User: A tryptophan in a loop near the target's C-terminus sits amid the site this nanobody covers. The target is an anticodon-binding domain-containing protein from Rhodobacterales.

Target sequence: MAQMTAALVREQGVTFAVVIVKNHVVQSQQQSTATIRAVSASLGCPLVVLMGETNKQLRGNRSDVVRFVANLNPARLPWKKWTV

Starting nanobody: QVQLQESGGGLVQAGGSLRLSCAASGGINDDYIMAWFRQAPGKAREFAAGIVLELGFTDYEDSVKGRFTISRDNAKNTMYLQMNSLKPEDTAVYYCAAVSLSDTVTILGSDLYDYWGKGTQVTVSS

How do they meet?

Advisor: The binder's CDR2 and CDR3 both touch that tryptophan, Trp79, while CDR1 reaches the target's Lys81. Numbering is sequential along each chain, not an antibody scheme. All structures and binding effects here come from computation, not measurement.

User: In CDR2, the binder's Phe57 lies against the target's Met51, Lys56, Pro74, Ala75 and Trp79. How does methionine in its place fare?

Advisor: About equally in the predictions, so the starting design stays. Methionine keeps every contact except Met51, suggesting that a flexible hydrophobic chain can stand in for the ring.

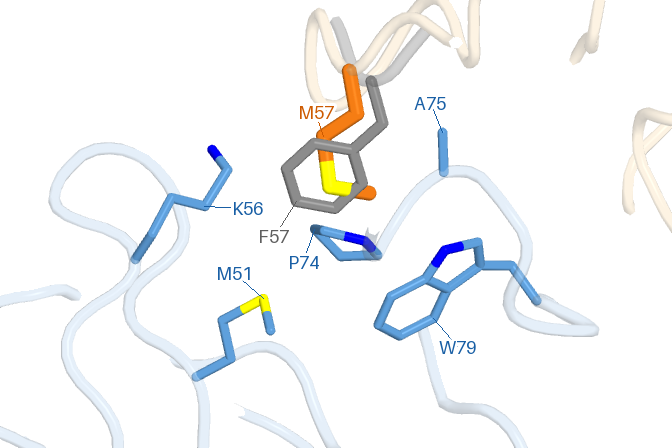
Methionine (orange) in place of Phe57 (gray), with the target's Met51, Lys56, Pro74, Ala75 and Trp79 in blue. These views use one predicted model apiece and draw its polar contacts as dashes; a bond that most other predictions lack is treated as absent in the text.

User: Asp59 in CDR2 hydrogen-bonds to the target's Asn73 and forms a salt bridge with Arg76. What would serine there do to binding?

Advisor: Probably weaken it. The mutant has no reliable modelled pose, perhaps because short, neutral serine cannot replace the salt bridge.

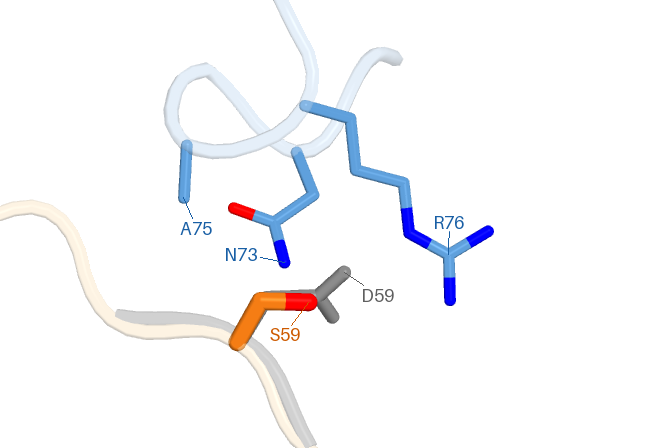
Serine in place of Asp59, overlaid on the earlier pose near Asn73 and Arg76.

User: Ser102 in CDR3 only grazes the target's Lys81. Would asparagine there give me a better binder?

Advisor: No, an equivalent one is predicted, so serine stays. Asparagine brushes the target's Gln3, Lys80 and Lys81, apparently too lightly to matter.

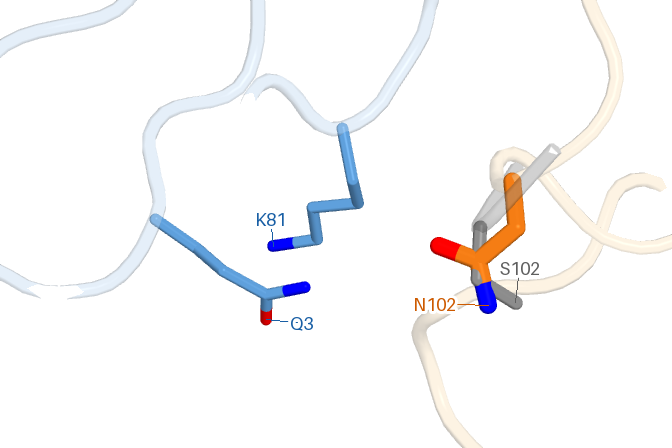
Asparagine in place of Ser102, near Gln3 and Lys81.

User: With glutamine in place of Phe57, the ring beside the target's Pro74 and Trp79, would the binder lose grip?

Advisor: Yes, its predicted grip loosens, and no dependable pose emerges. Glutamine is about methionine's size, so its polar amide is the likely problem on this largely nonpolar patch.

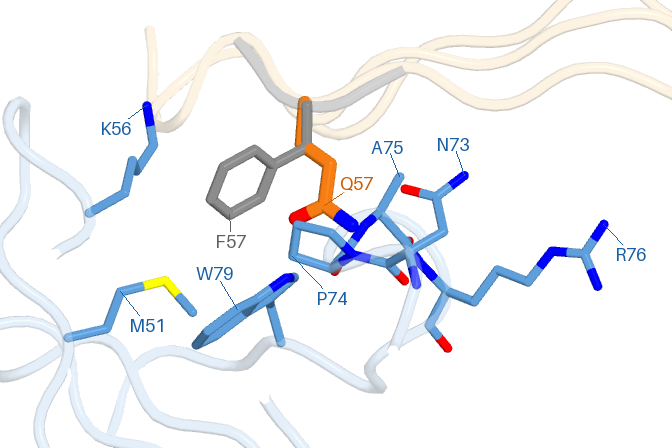
Glutamine in place of Phe57, overlaid on the earlier pose among Met51, Pro74, Ala75 and Trp79.

User: Val105 in CDR3 makes no lasting target contact. How does glycine there fare?

Advisor: Better, by prediction, and this becomes the best design so far. Glycine lightly touches the target's Leu77, Pro78 and Trp79. Losing the branched side chain may let the backbone settle closer.

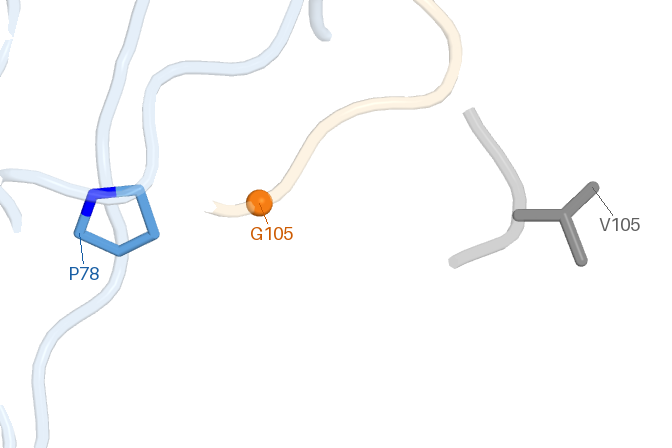
Glycine in place of Val105 near Pro78, with the old binder overlaid on the new pose.

User: What would threonine do in place of that Gly105, which skims the target from Leu77 to Trp79?

Advisor: Probably weaken binding, so glycine stays. The same faint contacts remain, but threonine branches near the backbone as valine does, which may restrict the loop.

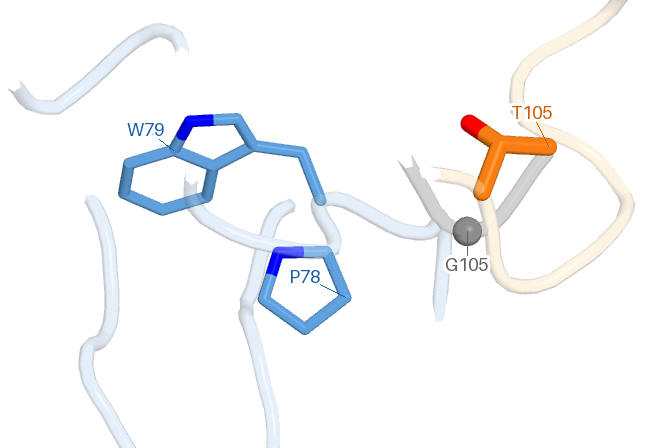
Threonine in place of Gly105, beside Pro78 and Trp79.

User: Thr104 in CDR3 brushes the target's Trp79 and Lys80. Would lysine there make a better binder?

Advisor: No, a worse one is expected. Only a slight touch on Trp79 remains, and the positive charge may be unwelcome near Lys80.

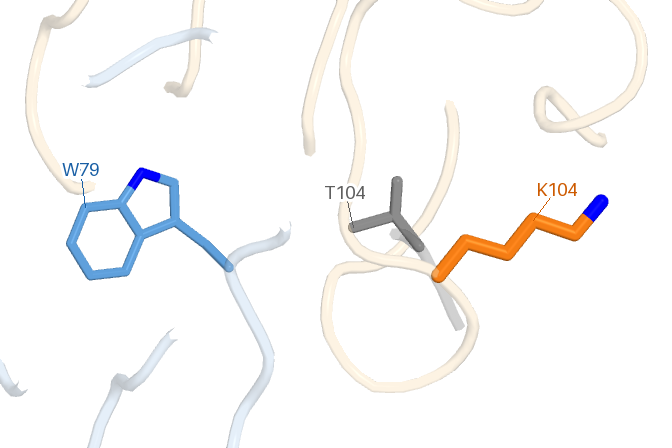
Lysine in place of Thr104, near Trp79.

User: Leu108 in CDR3 rests against the target's Arg76. Would arginine in its place cost grip?

Advisor: No, the modelled grip tightens, and the mutation joins Gly105 in the best design so far. It puts two positive charges close together, so the contacts do not explain the gain.

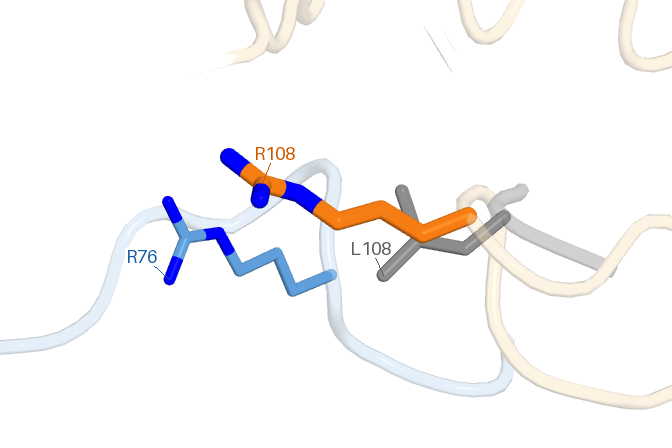
Arginine in place of Leu108, beside Arg76.

User: Thr104 now leans on the target's Lys80. How does alanine there compare?

Advisor: It is predicted to fare about equally, so threonine stays. Alanine keeps that contact, suggesting the hydroxyl contributes little.

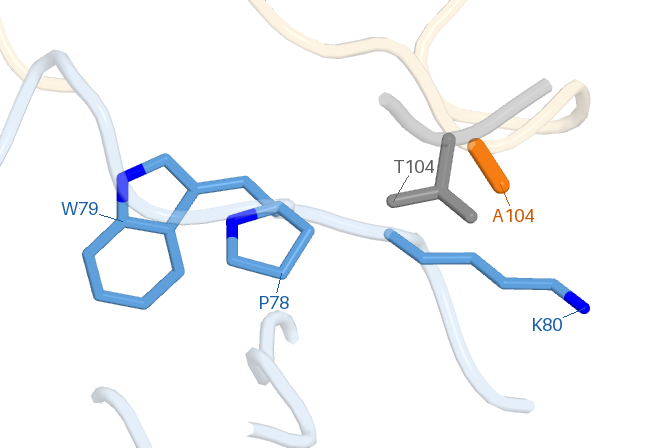
Alanine in place of Thr104, near Pro78, Trp79 and Lys80.

User: Leu101 in CDR3 sits against the target's Trp79 and Lys81. What should I expect from glutamine there?

Advisor: Probably weaker binding. Glutamine holds no stable contact, and the binder's Thr104 leaves Lys80, although its Val52 picks up the target's Ala75. The tryptophan ring seems to prefer a nonpolar neighbour.

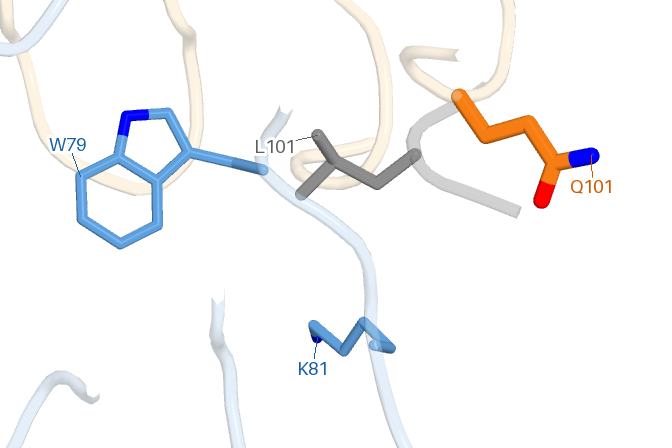
Glutamine in place of Leu101, near Trp79 and Lys81.

User: Would glutamate in place of Arg108, which sits near the target's Arg76, give a better binder?

Advisor: No, a far worse one in the predictions. Yet glutamate forms a salt bridge with Arg76, and the binder's Asp59 gains packing against Asn73. These contacts do not account for the loss, and they caution against judging a design by charge pairs alone.

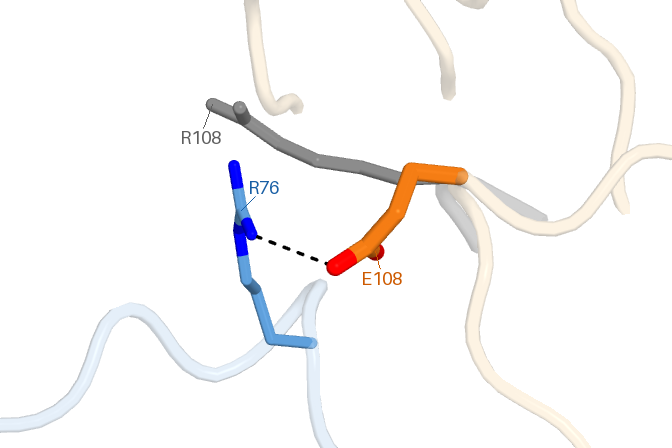
Glutamate in place of Arg108, beside Arg76.

User: Would leucine in place of Asp59, the partner of the target's Asn73 and Arg76, loosen the grip?

Advisor: Yes, the predicted grip loosens greatly, with no trustworthy pose. Leucine resembles aspartate in shape, but presumably fails because its side chain offers neither charge nor hydrogen bonds.

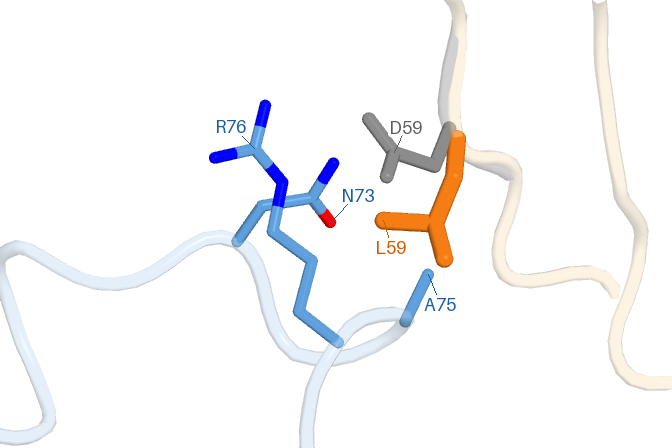
Leucine in place of Asp59, overlaid on the earlier pose near Asn73 and Arg76.

User: How does arginine fare in place of Phe57, which covers the target's Met51, Lys56, Pro74, Ala75 and Trp79?

Advisor: Far worse, as computed, and its placement is uncertain. A charged group probably suits this hydrophobic patch poorly, especially beside the positive Lys56.

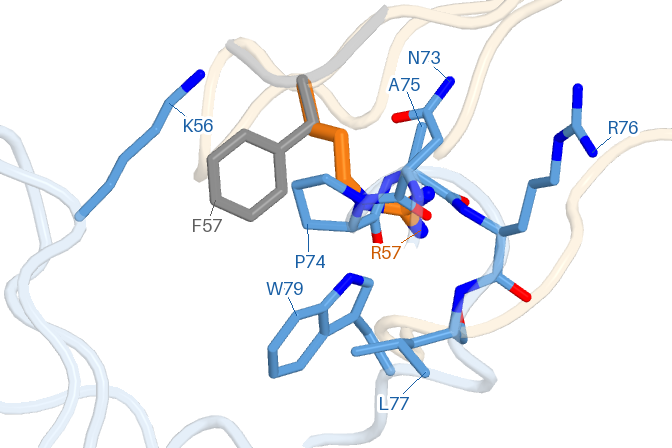
Arginine in place of Phe57, overlaid on the earlier pose among Lys56, Pro74, Ala75 and Trp79.

User: With Gly105 and Arg108 present, Asp59 still holds the target's Asn73 and Arg76. What does serine in its place do now?

Advisor: It probably weakens binding sharply, again without a convincing pose. The CDR3 mutations apparently cannot make up for the missing carboxylate.

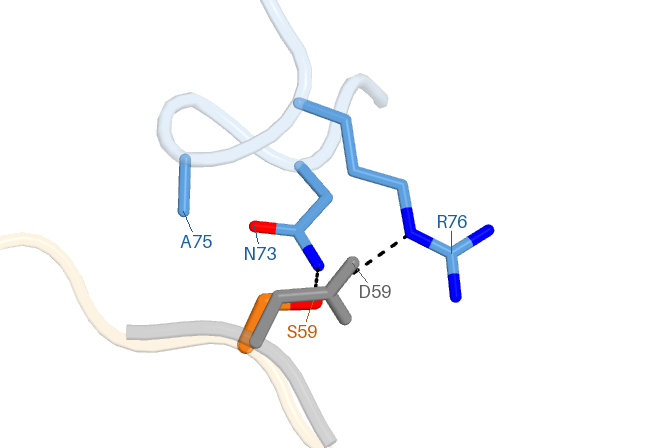
Serine in place of Asp59 in the updated design, overlaid on the earlier pose near Asn73 and Arg76.

User: Leu55 in CDR2 nestles against the target's Ile20 and Trp79. Would lysine there be an improvement?

Advisor: No, a much worse binder is predicted, with no settled pose. Placing a charge against two hydrophobic side chains likely means shedding water without a compensating partner.

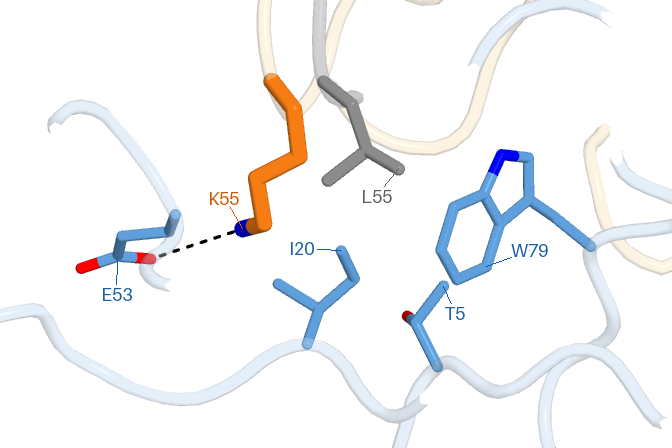
Lysine in place of Leu55, overlaid on the earlier pose near Thr5, Ile20, Glu53 and Trp79.

User: Thr106 in CDR3 has no consistent target contact. Would leucine there lose grip?

Advisor: No, the predicted grip tightens greatly, making this the best design so far. Leucine packs against the target's Pro78, the binder's Thr104 shifts from Lys80 to Pro78, and Gly105 gains a backbone-to-backbone hydrogen bond with Trp79. Hydrophobic contact with the proline ring may seat the whole loop.

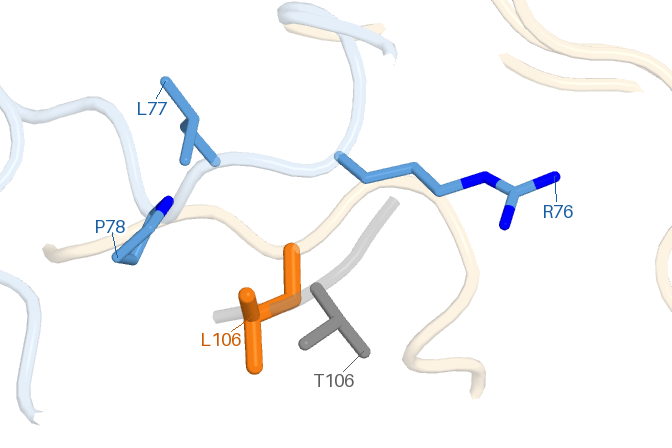
Leucine in place of Thr106, beside Arg76, Leu77 and Pro78.

User: Asp103 in CDR3 makes only glancing contact with the target's Trp79 and Lys80. How does tryptophan there fare?

Advisor: Far worse in the predictions. Its contacts are just as faint, and the binder's Leu101 loses its packing on Lys80. The bulky ring may disturb the loop, or the lost negative charge may matter near that lysine.

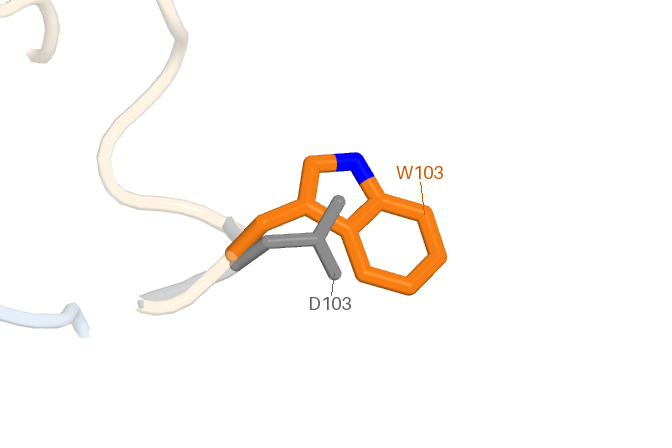
Tryptophan in place of Asp103, with no target residue close enough to be drawn.

User: Which design comes out best overall?

Advisor: The one with glycine in place of Val105, leucine in place of Thr106 and arginine in place of Leu108. It is predicted to bind far better than the start, with a confidently modelled interface.

Final nanobody: QVQLQESGGGLVQAGGSLRLSCAASGGINDDYIMAWFRQAPGKAREFAAGIVLELGFTDYEDSVKGRFTISRDNAKNTMYLQMNSLKPEDTAVYYCAAVSLSDTGLIRGSDLYDYWGKGTQVTVSS

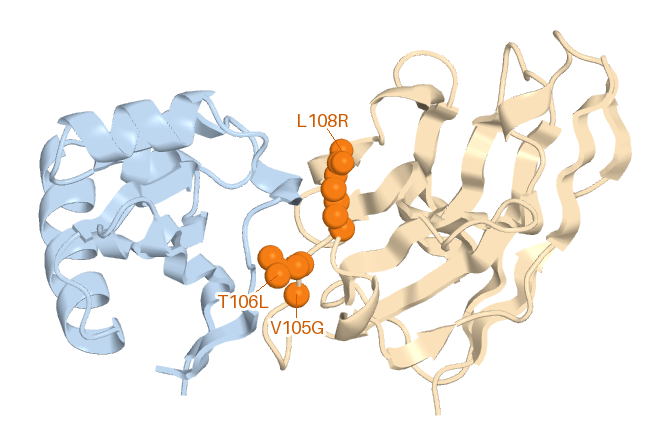
The final complex, with the target pale blue, the binder pale orange and the changed side chains as orange spheres.

User: What does this target want from a binder?

Advisor: The predictions favor hydrophobic side chains around the target's Trp79: leucine at binder positions 55 and 101, and phenylalanine or methionine at 57. They also favor aspartate at 59, facing the target's Asn73 and Arg76. The binder's Asp31 and Glu54 form salt bridges with Lys81, though no mutant tests them.

In CDR3, the predictions favor glycine at 105, whose backbone bonds to Trp79, leucine at 106 against Pro78 and, for unclear reasons, arginine at 108. Position 102 tolerates serine or asparagine, and 104 threonine or alanine.

They disfavor polar or charged replacements at 55, 57 and 101, losing the carboxylate at 59, tryptophan at 103, lysine at 104, branched side chains at 105 and glutamate at 108.